# Sixteen mutants of a three-helix minibinder on a carboxypeptidase regulatory-like domain

The target is the carboxypeptidase regulatory-like domain-containing protein from Planctomycetota.

Target sequence: MKGLAQKVLVCLMLSLSLTWFNGCGSGRPKLVKVSGQVFIDGQPLAAGVPGFIQVVPEGTRPATGNIDPQTGRFSLTTFEPGDGCVPGTHKVAIILRTMAGMESVSLIDEKYADPNSSGLTITVDKPTDSLRIDISGPLKRVQAAPISDDPNKF

Starting binder sequence: KKELIQLIVKLFQIITHLLKKIQILLPLDDDDEEIKEIAKIINKIGKILSKYVYKYLKDDDDDDEDEKEILRKAMQQWFNNYIITKVLLNQ

Structure prediction before any mutation:
Amino acid sequence: MKGLAQKVLVCLMLSLSLTWFNGCGSGRPKLVKVSGQVFIDGQPLAAGVPGFIQVVPEGTRPATGNIDPQTGRFSLTTFEPGDGCVPGTHKVAIILRTMAGMESVSLIDEKYADPNSSGLTITVDKPTDSLRIDISGPLKRVQAAPISDDPNKF
Amino acid sequence: KKELIQLIVKLFQIITHLLKKIQILLPLDDDDEEIKEIAKIINKIGKILSKYVYKYLKDDDDDDEDEKEILRKAMQQWFNNYIITKVLLNQ
Repeated sequence: MKGLAQKVLVCLMLSLSLTWFNGCGSGRPKLVKVSGQVFIDGQPLAAGVPGFIQVVPEGTRPATGNIDPQTGRFSLTTFEPGDGCVPGTHKVAIILRTMAGMESVSLIDEKYADPNSSGLTITVDKPTDSLRIDISGPLKRVQAAPISDDPNKF
Repeated sequence: KKELIQLIVKLFQIITHLLKKIQILLPLDDDDEEIKEIAKIINKIGKILSKYVYKYLKDDDDDDEDEKEILRKAMQQWFNNYIITKVLLNQ
């Protein structure tokens, strides 16, 4: 019992320590704040399920964000929440998955989930709150399906 | 039986909360193998818990539909964060 409590405390202390360790990193690239909206067939990506966006610059860590399930809006994070991404033209991936039984199912074309196959790029050179990303549908609707008999396929 | 379901719901909520914090930590330090191992352990715990719940949710004839729906929503929330964490770990 005490060993588990110590591990939980270490995780909590790691969370707190990380906020002030950010100042120790040197050579951080300059970032521009980026938020925007994903559209599918010209409509906001309002799938009722949270999505995930990944922006992959050359030579630095990816910028990521959650796509709001009601609006399709996102904000990019590279180092600190909402700090954006490096300037440039970057490949983009969009992941929008839900459970269908014990399996995950994409609600959009699977090509969008890999930055190398998505065909999506963004170009940013100054802060923006109106970055637009357009993808093609259809947006799949997944009704409650029977759970798979194979629990290991998760 | 209802008390066990409520405990499981709470476990999924705790796991989801931990995964959300880990998602902030993982991009900050690509060299920190300890944070990566913690993330893998928490994902594994969530997967084990989902395996236990799997048979219960499969039964359509159960009278516990309100409890099943609450559990289904908690499991869906966990699943969203499980996928995000797996993506970050594979990078």

Every pose and every outcome below is computed, coming from a structure prediction model's view of the interface, and no experiment has confirmed any of it.

## The end of helix 1 and R61

The first mutant is L28R, a replacement of leucine by arginine near the end of the binder's helix 1. It is computed to be favorable against the starting design, the first parent. That parent has no pose the model trusts, so what L28 was doing cannot be read. In the mutant, the binder's R28 lies close to two target arginines, R28 and R61. Three positive charges near one another should repel, so these contacts do not explain the gain. L28R is carried forward as the new parent.

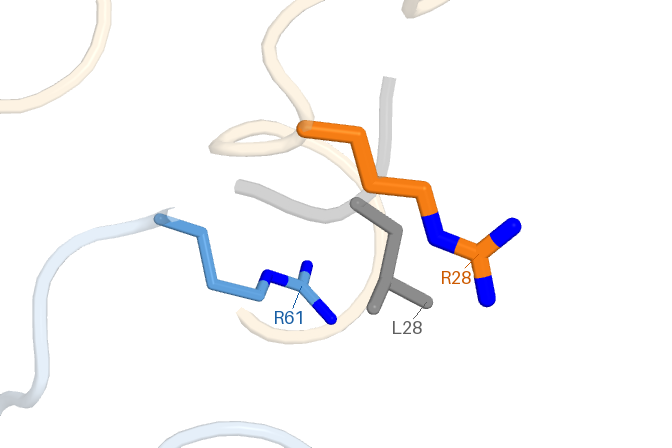
The L28R replacement near the target's R61, with the old side chain in gray, the new one in orange and the target's residue in blue. These views use one predicted model apiece and draw its polar contacts as dashes; the discussion ignores those that don't recur across predictions.

## Helix 3, from R97 to F52

The next mutant is D60H/F79N, which changes an aspartate in the loop before helix 3 and a phenylalanine within that helix. It underperforms the parent in silico. In the parent, D60 has no lasting contact with the target, while F79 lies against R97, T98, M99 and S104, mostly strand residues. With both replacements in place, the model no longer commits to a pose. Asparagine is smaller and more polar than phenylalanine, so lost hydrophobic contact at 79 is a plausible cause, but the two changes came together and H60 cannot be cleared. The parent stays.

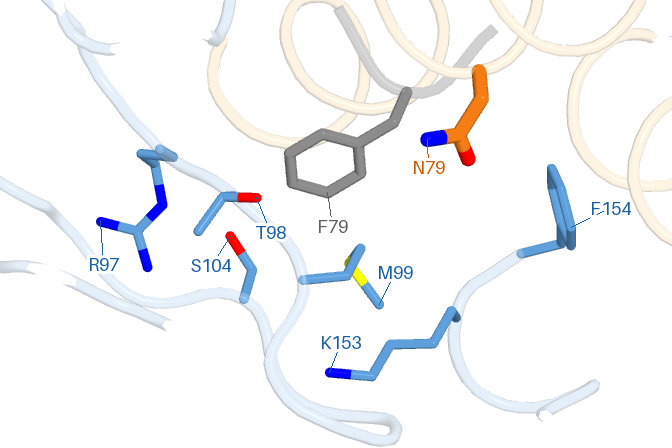
The F79N replacement, with the target's R97, T98, M99, S104, K153 and F154.

L88F swaps leucine for a larger, aromatic side chain near the far end of helix 3. This mutant is computed to be neutral, about level with the parent. L88 makes only marginal contact with the target's Q54 and T64. F88 makes fuller contact with F52 and T64, and the binder's pose shifts as well. The bigger ring probably reaches more of the surface, yet that brings no predicted benefit. The parent is kept.

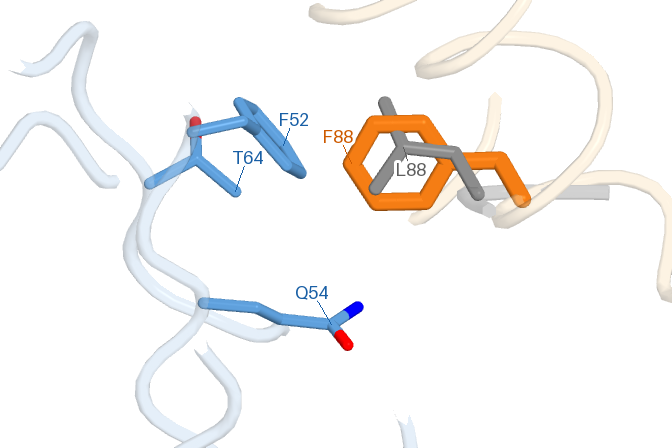
The L88F replacement, with the target's F52, Q54 and T64.

## Helix 2, the first loop and their neighbours

In Y54I, a tyrosine on helix 2 becomes isoleucine. The change is computed to be neutral. Y54 rests against G101 and M102 in a target loop, and I54 keeps M102 but gives up G101. Isoleucine lacks the ring and the hydroxyl but is still hydrophobic, which may be enough to hold on to the methionine. The parent is unchanged.

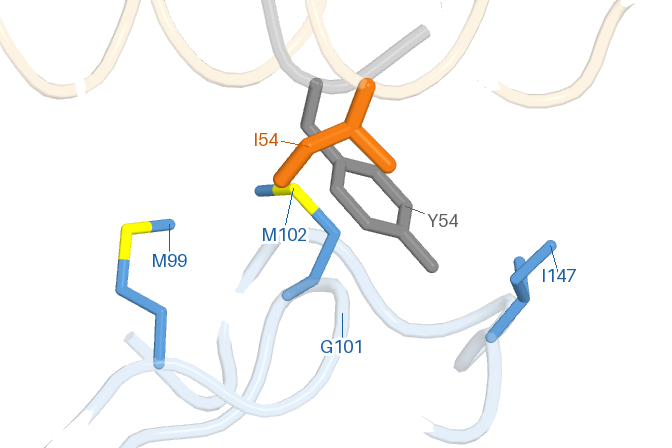
The Y54I replacement, with the target's M99, G101, M102 and I147.

D29E lengthens an acidic side chain in the loop after helix 1, keeping its negative charge. In silico, the mutant neither outperforms nor underperforms the parent. Neither D29 nor E29 forms a lasting contact with the target, so a small effect is what one would expect. The parent stays.

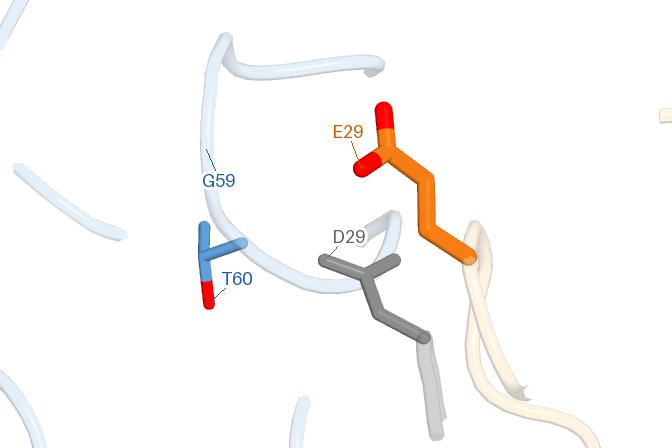
The D29E replacement, with the target's G59 and T60.

Q76N shortens a polar side chain on helix 3 by one carbon. Its computed effect is again neutral. Q76 has only a slight contact with T98, which N76 loses, probably because it is shorter, and the pose moves somewhat. So little was at stake in that contact that its loss costs nothing in the prediction. The parent is retained.

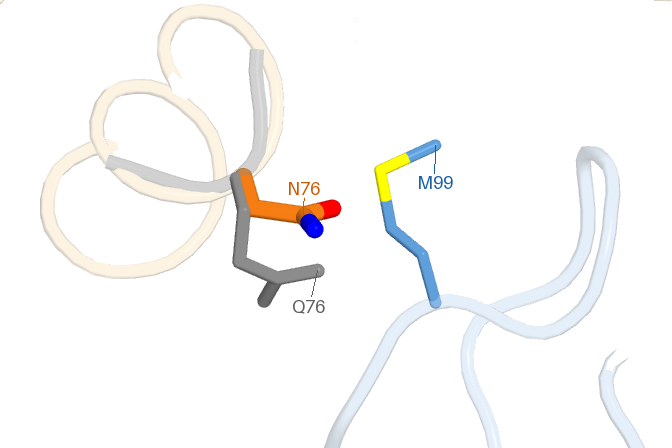
The Q76N replacement, with the target's M99.

K51R/I84M pairs a change on helix 2 with one on helix 3. Together they are computed to be neutral. K51 lies against M102, whereas R51 turns up against F154, the last residue of the target. I84 sits on F52, and M84 keeps that contact while adding N66. Both replacements preserve the general character of the side chain, positive at 51 and hydrophobic at 84, which may be why little changes. Because they were made together, opposing small effects could also be hidden. The parent stays.

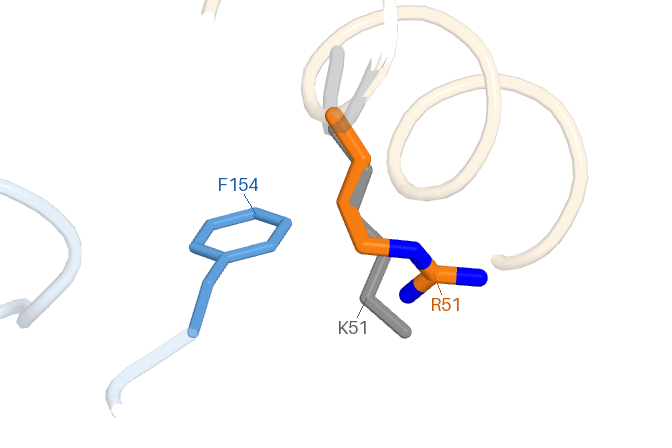
The K51R replacement, with the target's F154.

Y54N/Q76A returns to two positions already varied, one on helix 2 and one on helix 3. This mutant is computed to be unfavorable, and the model finds no pose it can stand behind. The parent's Y54 contacts with G101 and M102, and the faint touch of Q76 on T98, can therefore no longer be relied on. Asparagine is small and polar where isoleucine was hydrophobic and tolerated, and losing the T98 contact did no harm in Q76N. That makes N54 the likelier culprit, though no mutant here isolates it. The parent is kept.

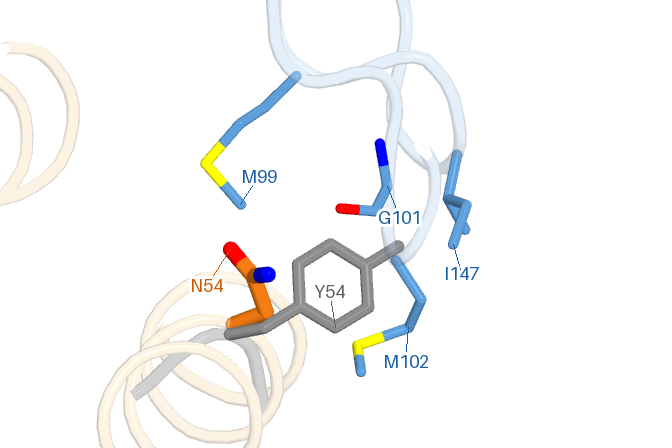
The Y54N replacement, with the target's M99, G101, M102 and I147.

## Helix 3 and the first loop, revisited

F79W exchanges one aromatic residue for a larger one at the position on helix 3 that faces R97, T98, M99 and S104. Taken alone, it underperforms in silico. The phenylalanine's contacts with those four residues give way to a prediction without a dependable pose. Since tryptophan is also aromatic, aromatic character by itself is evidently not enough for the model, and the extra bulk may be hard to accommodate. The parent remains.

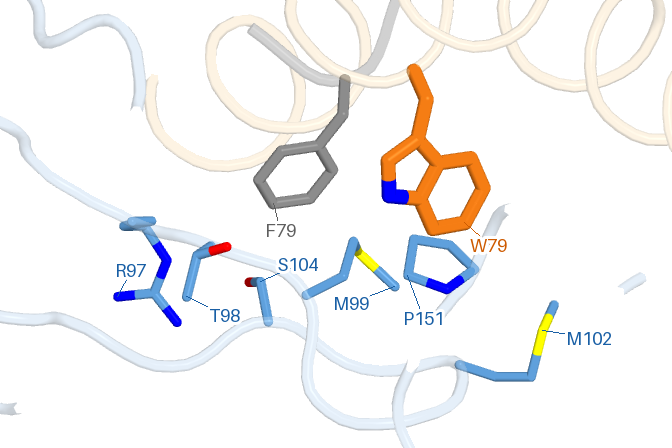
The F79W replacement, with the target's R97, T98, M99, M102, S104 and P151.

I84K puts a long, positively charged side chain in place of a hydrophobic one on helix 3. The mutant is computed to be neutral. K84 still lies against F52, as I84 did, and also forms a hydrogen bond to N66 in a slightly shifted pose. Lysine's long carbon chain can cover a phenylalanine while its charged end meets a polar neighbour, which may offset the loss of a purely hydrophobic side chain. The parent stays.

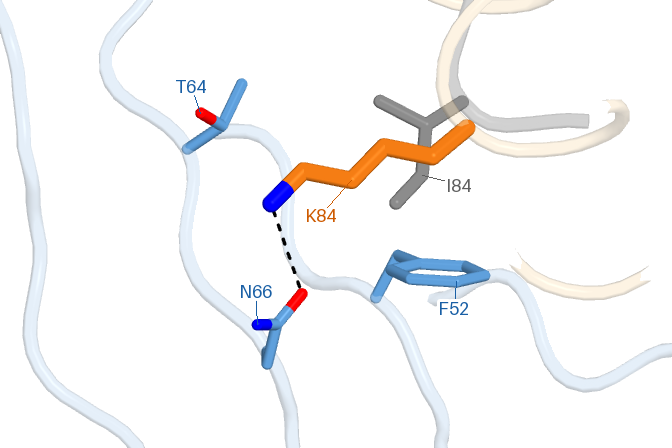
The I84K replacement, with the target's F52, T64 and N66.

D29S removes the negative charge from the loop position where glutamate was tried earlier. Once more the computed result is neutral. Serine, like aspartate and glutamate before it, has no lasting contact with the target. With charge, length and polarity all varied to no effect, the side chain at 29 seems to matter little here. The parent is unchanged.

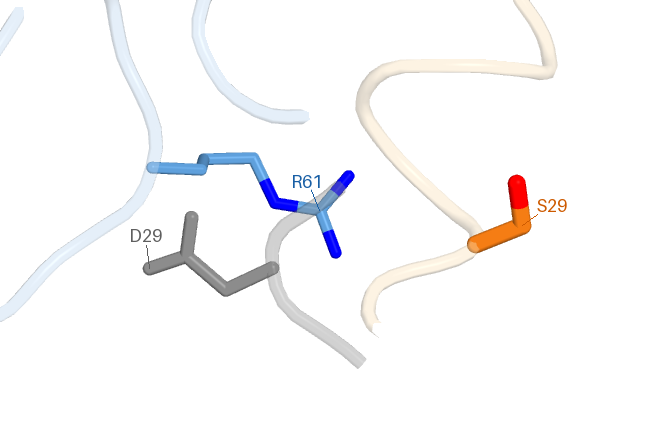
The D29S replacement, with the target's R61.

L26M/F79W joins a conservative change on helix 1 to the tryptophan already seen on helix 3. The mutant is computed to be unfavorable. L26 has no lasting contact with the target in the parent, while F79 has its usual four partners, and the mutant's pose is too uncertain to read. F79W alone gave the same kind of result, so tryptophan is enough to account for this one. What L26M contributes is unknown. The parent stays.

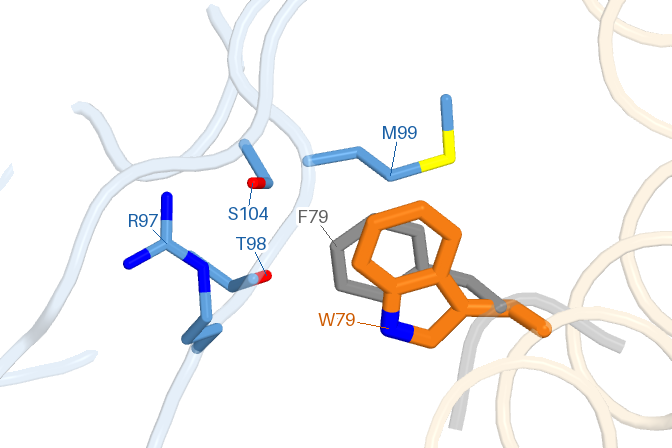
The F79W replacement, with the target's R97, T98, M99 and S104.

## Helix 1 meets R61 again

P27V replaces a proline near the end of helix 1, next to R28. It outperforms the parent in silico by a large margin. P27 has only a faint contact with R61 and P62, whereas the backbone of V27 forms a hydrogen bond to R61. The pose shifts, and contacts appear elsewhere: the binder's D30, itself unchanged, now lies against R61 and forms a salt bridge with it, and S50 reaches F154. Proline's ring is closed onto its own backbone and limits hydrogen bonding there, so removing it may be what lets this stretch engage R61. P27V becomes the new parent.

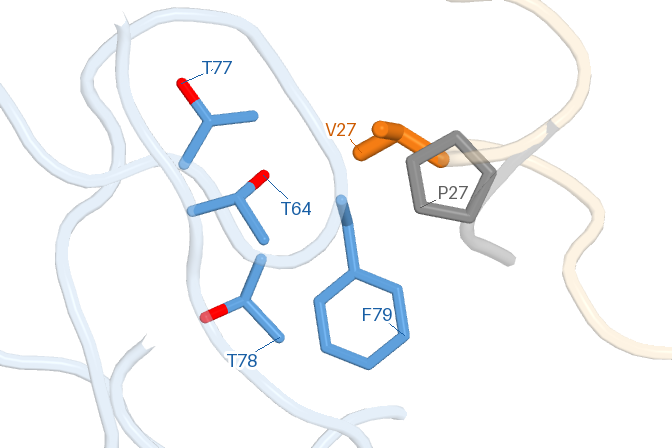
The P27V replacement, with the target's T64, T77, T78 and F79.

## Helix 2 and the end of the target chain

Y54K places a lysine at the helix 2 position where isoleucine and asparagine were tried, now in the new parent. It underperforms in silico by a wide margin. In this parent, Y54 touches M102, I147, S148, D149, D150 and P151, and its side chain hydrogen-bonds to the backbone of D149 and D150. With K54, the model has no pose worth trusting. A positive charge near two aspartates might sound attractive, but lysine lacks tyrosine's broad hydrophobic ring, and that loss may weigh more. The parent is kept.

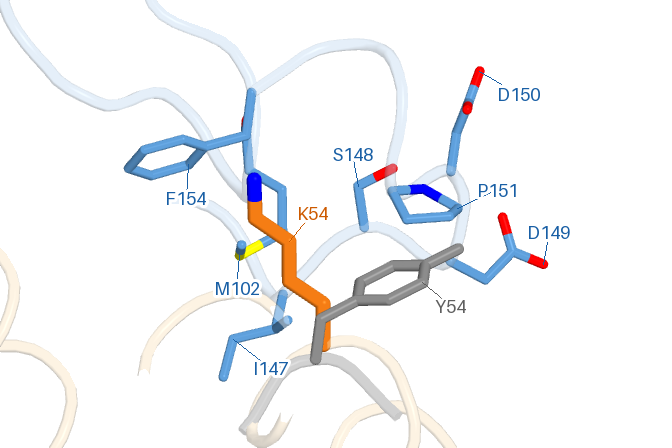
The Y54K replacement, with the target's M102, I147, S148, D149, D150, P151 and F154.

## Both ends of the contact surface

N80F/L88V makes one side chain on helix 3 larger and another smaller. The mutant is computed to be unfavorable. N80 lies against P50, and F80 keeps that contact while adding G51 and N66. L88, which sits on F52 in this parent, becomes a valine with no lasting contact, probably because it is shorter. Elsewhere K51 gains M102 and Y54 gains G101, but R28 loses a salt bridge with the target's E80, S50 loses F154 and Y54 loses S148. The losses may outweigh the gains, though the pair does not show which replacement is responsible. The parent stays.

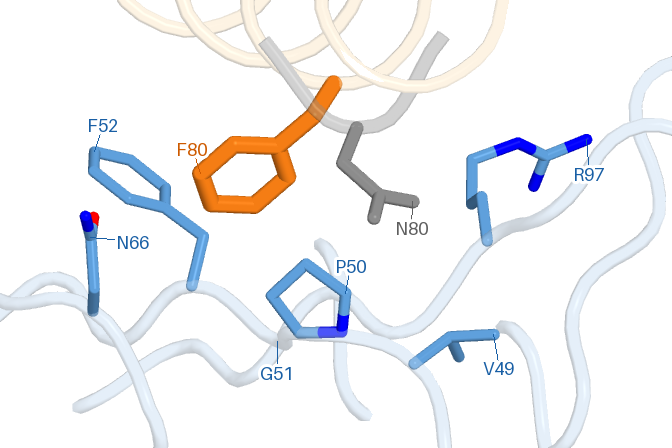
The N80F replacement, with the target's V49, P50, G51, F52, N66 and R97.

V27I/M75R combines a slightly larger side chain near the end of helix 1 with a change from methionine to arginine on helix 3. It is computed to be favorable. I27 keeps the backbone hydrogen bond to R61 that V27 had. M75 lies against M102, while R75 moves to M99 and its side chain hydrogen-bonds to the backbone of G101. Y54 regains G101 but gives up S148 and its hydrogen bond to the backbone of D149, and S50 again loses F154. Arginine's added hydrogen bond is a plausible source of the gain, but I27 was introduced with it and may share the credit. V27I/M75R is carried forward.

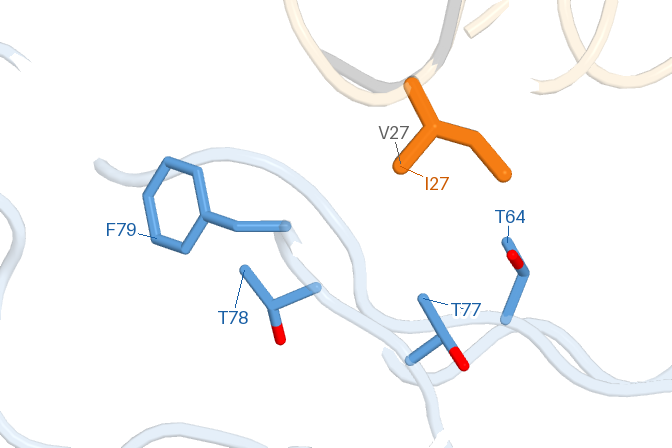
The V27I replacement, with the target's T64, T77, T78 and F79.

This last mutant is the best design overall. It differs from the starting binder by P27I, L28R and M75R, is computed to be far more favorable, and has a confidently predicted interface.

Final binder sequence: KKELIQLIVKLFQIITHLLKKIQILLIRDDDDEEIKEIAKIINKIGKILSKYVYKYLKDDDDDDEDEKEILRKARQQWFNNYIITKVLLNQ

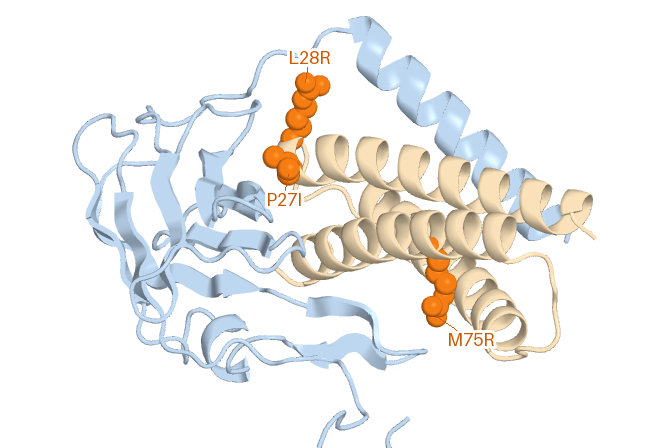
The whole final complex, with the target in pale blue, the binder in pale orange and the side chains that differ from the start as orange spheres.

## What this target wants from a binder

The predictions favor a binder that holds R61 with the end of helix 1. Position 27 should be a residue other than proline: valine brought a large computed gain, and isoleucine keeps the same backbone hydrogen bond. Arginine at 28 is favored over leucine, and in the final pose it pairs with the target's E80. An acidic residue at 30 suits R61, although D30 was never varied.

On helix 3, position 79 calls for phenylalanine against T98, M99 and S104. Tryptophan fails there even alone, and asparagine fails in company with D60H. Arginine at 75 looks useful for reaching the backbone of G101, with the doubt that it arrived together with V27I.

On helix 2, position 54 wants a hydrophobic surface facing G101 and M102. Tyrosine serves well and isoleucine was tolerated in an earlier parent, while lysine is strongly disfavored and asparagine is suspect.

Near F52, position 84 is forgiving, accepting isoleucine, lysine and, alongside K51R, methionine. Position 88 accepts leucine or phenylalanine. Valine there and phenylalanine at 80 are best avoided as a pair, since neither was tested alone. I83, V87 and Q91 also touch the target in the final pose but were never varied. Positions 29 and 76 offer little to gain from the changes tried.